The starting design is a 70-residue minibinder whose strands lie against a largely hydrophobic face of an autoinducer binding domain-containing protein from Pseudomonas lurida. All structures and binding effects described here are computed, not measured.

Target: MFESFQLGSAELGYEYCSVLLLRTDTPSATPLFSKSSFPDIWNQHFKQNYDYQNNPIVSHCQASALHMLWSWSLFNPLPKLWEDLCRFGLQHGFSQAVHDPHGLTGILCFARKVPGHPSRGLL

Starting design: MEIIVRVRDSKGNNYIVFKVNDKPDRAIALTIQLPKKFLNSPGIFYLDVSPDTTEEELIKLVKEKLEELQ

Predicted starting complex, target first:
Amino acid sequence: MFESFQLGSAELGYEYCSVLLLRTDTPSATPLFSKSSFPDIWNQHFKQNYDYQNNPIVSHCQASALHMLWSWSLFNPLPKLWEDLCRFGLQHGFSQAVHDPHGLTGILCFARKVPGHPSRGLL
Amino acid sequence: MEIIVRVRDSKGNNYIVFKVNDKPDRAIALTIQLPKKFLNSPGIFYLDVSPDTTEEELIKLVKEKLEELQ
Repeated sequence: MFESFQLGSAELGYEYCSVLLLRTDTPSATPLFSKSSFPDIWNQHFKQNYDYQNNPIVSHCQASALHMLWSWSLFNPLPKLWEDLCRFGLQHGFSQAVHDPHGLTGILCFARKVPGHPSRGLL
Repeated sequence: MEIIVRVRDSKGNNYIVFKVNDKPDRAIALTIQLPKKFLNSPGIFYLDVSPDTTEEELIKLVKEKLEELQ
């Protein structure tokens, strides 16, 4: 079933995708739900070195419903995360927030191996 | 307990639905249109459902919501 989401992501030009649900009304380091097609070595590296409390993607998605293209300046509060994304070849991506009125924030992430993004009409 | 299903609307659009239990009396169904309309489009929404909602009931509820949004 998650494979259907992966196929949709690939059709948009993104080899990697993830879905994350976080409680924003109760502090927690553990997501309510997490599925990812990012490389296992990246997922393991992230789990060992980072959490969601200081993650710039999470902070932005909690504050805004607009899609967000990843850039160095977005990751300014945690530059090591951007450096790691680049080292793993995962820096070419974007995130989309989905807010729930009952205190959940959904975060969709999409990443591709090559620079650039599909036309604005697809995003 | 999570449920992940595909749903097709009456116009032939495909969606993926992630049903996740949030609280003892509440679950949510995050519904995303495939291949993609992510930019604040009507193709991405939450639906409140029961934690006890079955896969068959979930598909029915999502289809009903999609008809309402069209």

The binder's F18, V20, L30 and I32 cover target residues including F5, L21, F33, V98 and L108. At the polar edge, binder D22 and R26 form salt bridges with target R23 and D100, respectively. Each candidate is built on and compared with the template, the best design so far.

P35L is predicted to impair binding severely. The binder's loop proline only grazes target G8, E11 and L12, yet with leucine the complex cannot be placed reliably. The loop may not accommodate a bulkier side chain here.

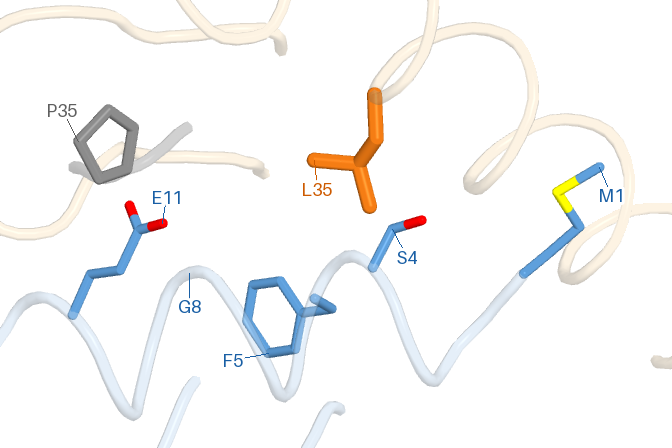
P35L laid onto the template's pose near target G8 and E11, with the old side chain gray, the new one orange and target residues blue. Each close-up shows one of several predicted models, with close polar atoms joined by dashes; the text follows the consensus of the predictions, so the two can differ.

Y46K also underperforms badly in silico, leaving no dependable pose. The strand tyrosine rests against target L21, V98, H99 and D100 and hydrogen-bonds to the backbone of V98 and G106. Lysine probably brings its charge too close to the nonpolar part of this patch.

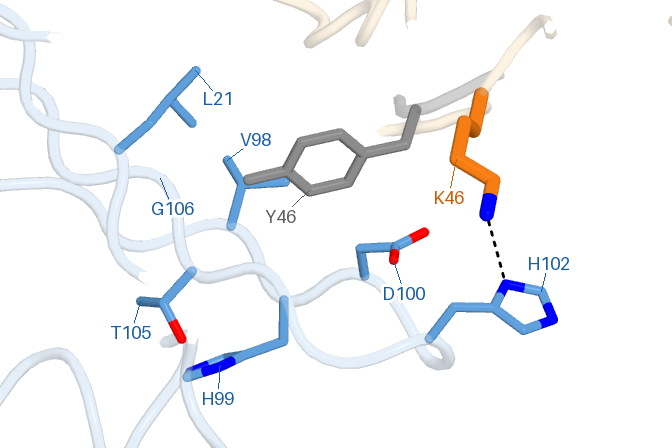
Y46K among target L21, V98, D100 and G106.

With R26L, L39I and N40D, the modelled interface deteriorates so far that no pose is convincing. Leucine cannot reproduce R26's salt bridge to target D100 or its hydrogen bond to H102. The loop's L39, which touches target H67, changes too, as does the unengaged N40, so the cause is not isolated.

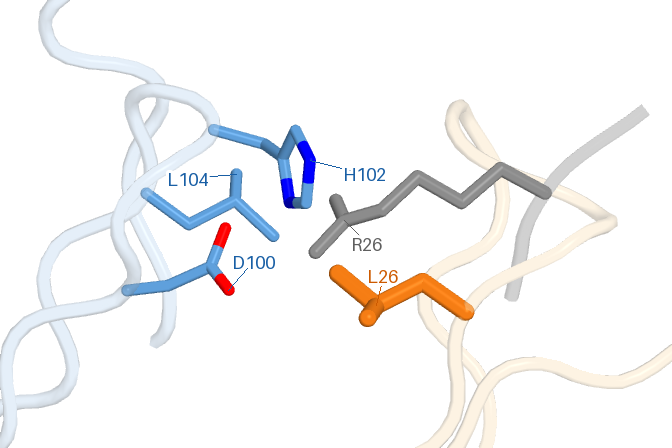
R26L laid onto the template's pose, beside target D100 and H102.

E2D, V5F and L34M together are expected to reduce affinity. Binder position 2 still meets target F33, and position 5 still only brushes M1. In the loop, methionine trades target S4 for G8, while binder F18 loses target F5. Weaker packing against that helix may contribute.

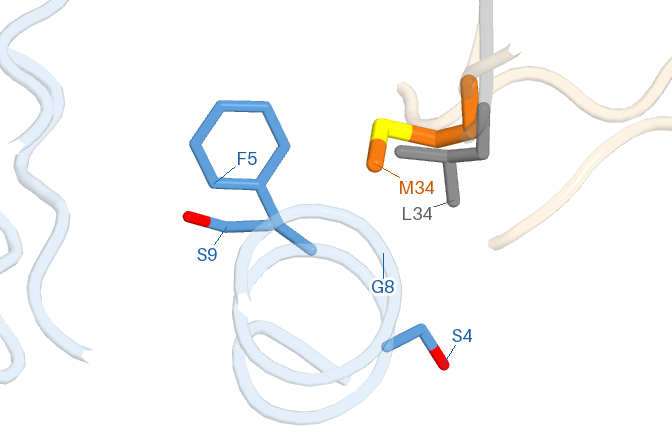
L34M beside target S4, F5 and G8.

P35S is predicted to improve binding and becomes the template. Serine itself makes only glancing contact with target L12 and L122, but binder L34 now reaches target G8, and binder L39 reaches F94. Given the leucine result, a small, flexible residue plausibly lets the loop settle.

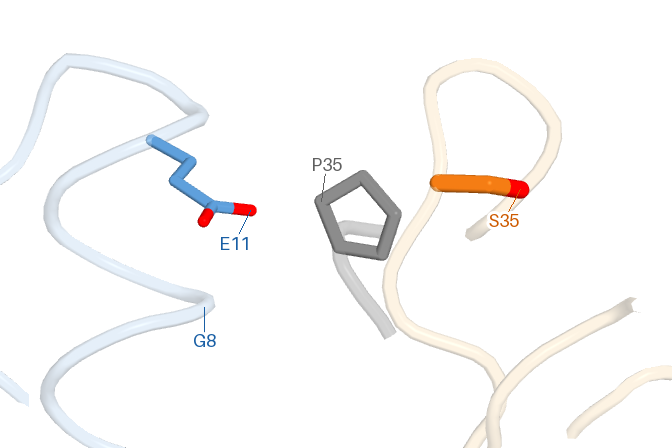
P35S near target G8 and E11.

F38K leaves predicted binding essentially unchanged and is not kept. In this template the loop phenylalanine has no lasting partner, and lysine merely skims target L122, so little seems to be lost or gained.

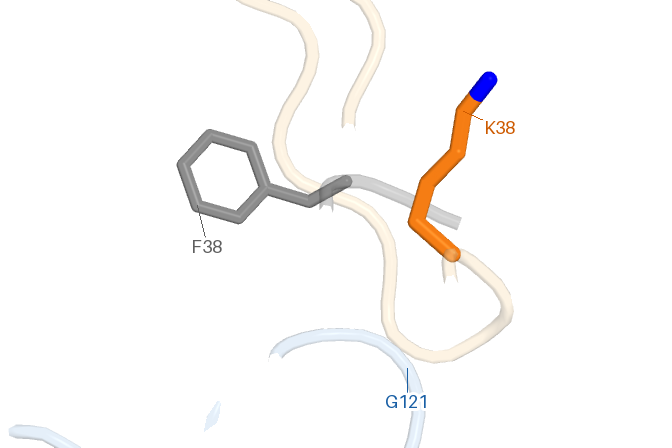
F38K near target G121, with the old binder laid onto the new pose.

Combining L30F, L39E and I44F gives a much poorer predicted binder. On the strands, F44 keeps target V98, but F30 leaves it for L21 and G106. Glutamate gives up L39's packing on target F94 and L122, and the pose shifts. Either crowding by the rings or charge at a greasy site could be responsible.

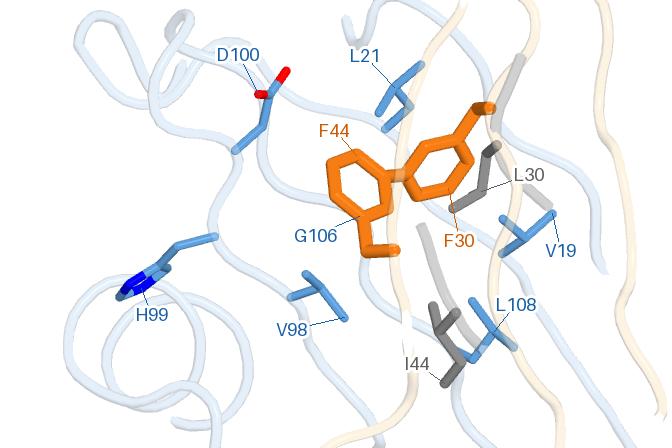
L30F and I44F around target L21, V98 and G106.

The candidate with N21I, K37N and Y46T outperforms the template by a wide margin in silico and replaces it. None of the new side chains packs closely: I21 grazes target L32, N37 skirts S119 to G121, and T46 gives up tyrosine's packing and hydrogen bonds for light contact near V98.

The gains lie elsewhere. Binder D22 and I28 reach target L104 and D100, respectively, and the backbone of binder K36 bonds to target G121. Binder F38 now sits against target F94, Q96 and F110. A smaller residue at 46 may allow closer seating, but no substitution can be credited alone.

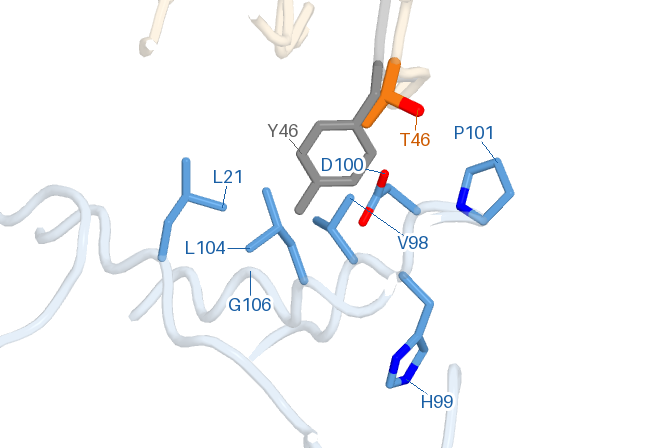
Y46T beside target V98, D100 and P101.

On this template, F38K is expected to reduce affinity sharply. Lysine abandons the pocket at target F94, Q96 and F110, and the backbone bonds from binder 38 to target S119 and from binder K36 to target G121 disappear. The same substitution was neutral earlier, presumably because the ring was not then engaged.

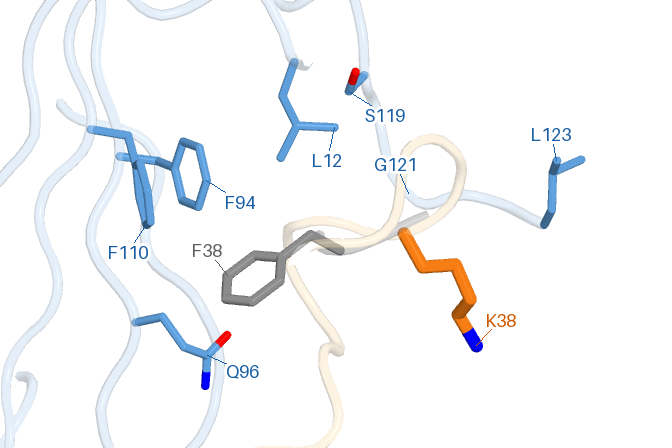
F38K near target F94, Q96, F110 and G121.

L30P, L34V and L39M underperform drastically in silico, with no trustworthy pose. In the template, L30 covers target V98, L34 covers F5, G8, S9 and F110, and L39 nestles among H67, L69, F94 and H117. Proline tends to disrupt strands, though either loop substitution could also matter.

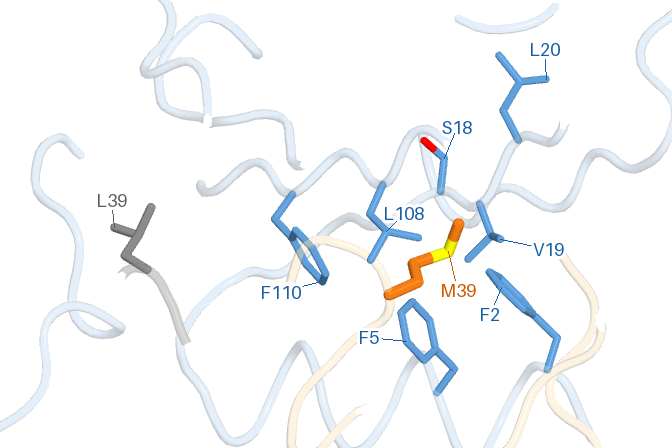
L39M laid onto the template's pose, with target F5, V19, L108 and F110.

With I32V, N37D and F38V, the modelled interface deteriorates greatly. V32 keeps target F5 and L108, and D37 leans on R120. V38 still touches target F94 and F110 but loses Q96, and backbone bonds to target S119 and G121 go. Valine may underfill the pocket, though its effect is not isolated.

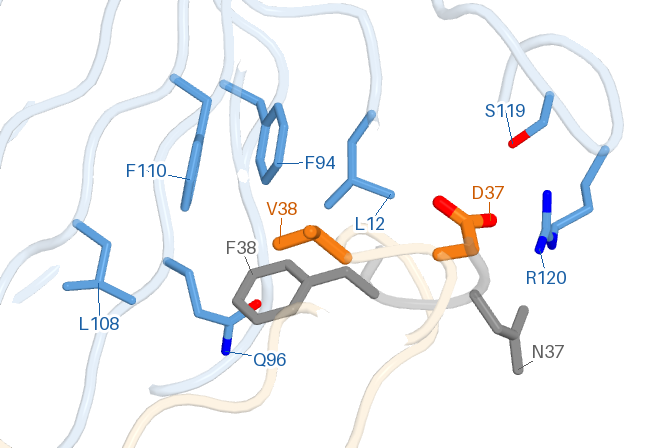
F38V and N37D near target F94, F110 and R120.

F38Q alone makes a far poorer predicted binder. Glutamine hydrogen-bonds to target Q96 and keeps the backbone link to S119, but loses F110, while binder L30 leaves target V98. The new polar bonds apparently cannot replace a buried ring.

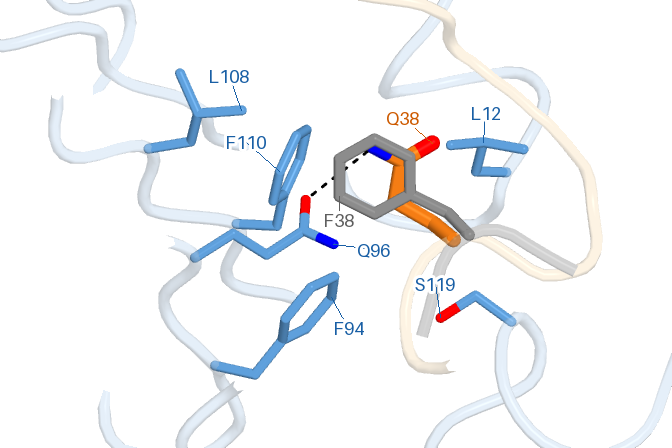
F38Q among target L12, F94, Q96 and F110.

Y15F, T46L and K63E are predicted to impair binding heavily. Binder positions 15 and 63 have no steady target partner before or after. Leucine at 46 packs against target L21, V98 and D100, but binder D22, I28 and L30 lose target L104, D100 and V98, respectively. Added bulk may displace the sheet, although the other substitutions could affect the fold.

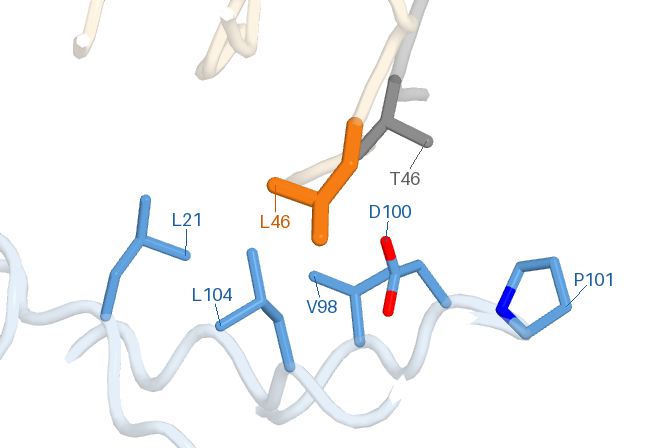
T46L against target L21, V98 and D100.

The candidate carrying E2L, I32F and N37R underperforms in silico. Leucine forfeits E2's salt bridge to target K35, and R37 finds no stable partner. F32 leaves target F5 for Q96 to V98 and G106, and the pose shifts, taking binder F18 off target F2 and F33. The ring's new contacts may come at its neighbours' expense.

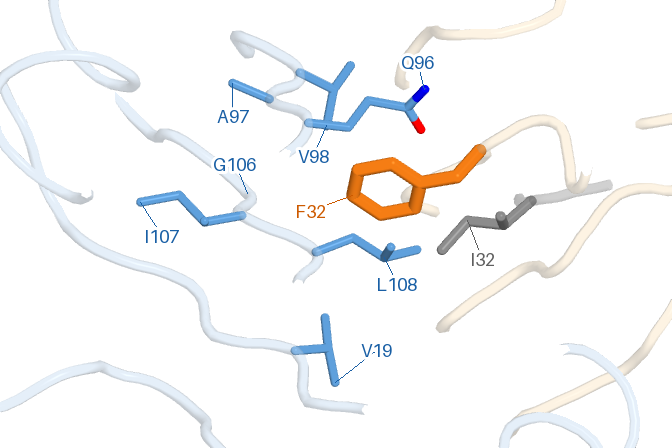
I32F near target Q96, V98, G106 and L108.

F38L is expected to reduce affinity greatly. Leucine touches target L12, Y14, F94 and F110, yet loses Q96, and the loop's backbone bonds to target S119 and G121 are lost. Hydrophobicity alone seems insufficient, which points to the ring's size and flat shape.

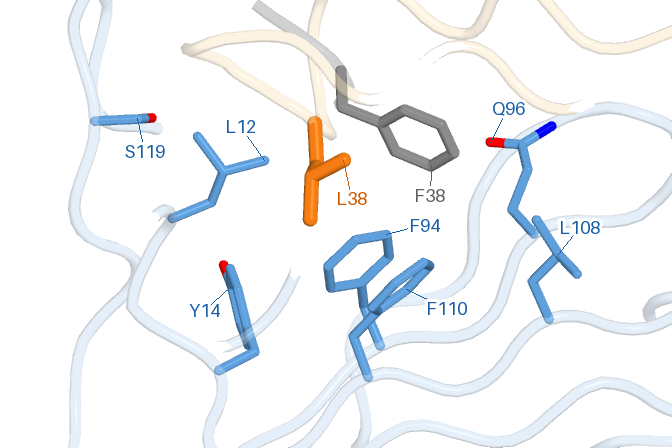
F38L among target L12, Y14, F94 and F110.

N37H, L39I and P42A yield a much poorer predicted binder. H37 gains a backbone hydrogen bond with target S119, but I39 leaves the H67 and L69 site for L12 and F110, and A42 loses proline's contact with target Q96. The loop appears to rearrange, with no single cause established.

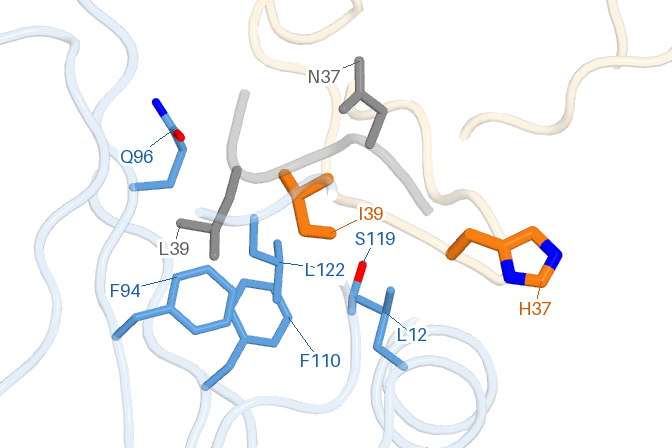
L39I and N37H near target L12, F110 and S119, with the old binder laid onto the new pose.

The best design carries N21I, P35S, K37N and Y46T. It is predicted to bind far better than the start, with a confidently modelled interface.

Final design: MEIIVRVRDSKGNNYIVFKVIDKPDRAIALTIQLSKNFLNSPGIFTLDVSPDTTEEELIKLVKEKLEELQ

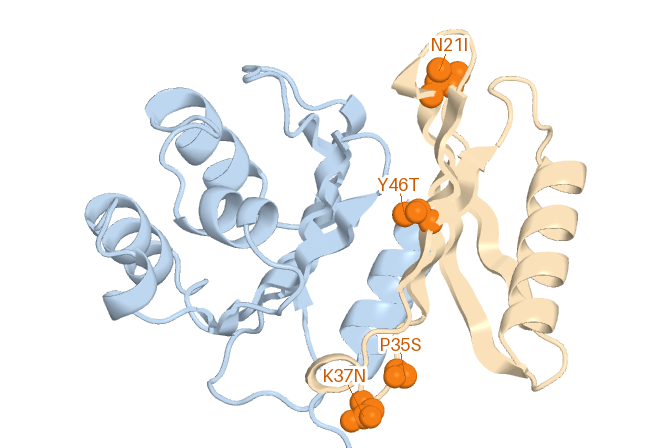
The final complex, target pale blue and binder pale orange, with side chains that differ from the start as orange spheres.

For this target, the predictions favor a hydrophobic sheet, with binder F18 and V20 over target F5, L21 and F33, and aliphatic L30 and I32 on target V98 and L108. At the edges, the best design keeps binder E2, D22 and R26 paired with target K35, R23 and D100, respectively.

The clearest preference is phenylalanine at binder 38, once it is seated against target F94, Q96 and F110. The predictions also favor small serine at 35 and, less directly, leucine at 34 and 39 and threonine at 46, with the loop backbone bonded to target S119 to G121. They argue against leucine at 35, lysine at 46 and charged, polar or smaller aliphatic residues at the seated 38. Rings at 30, 32 or 44 also look unfavorable, though these appear only in combinations.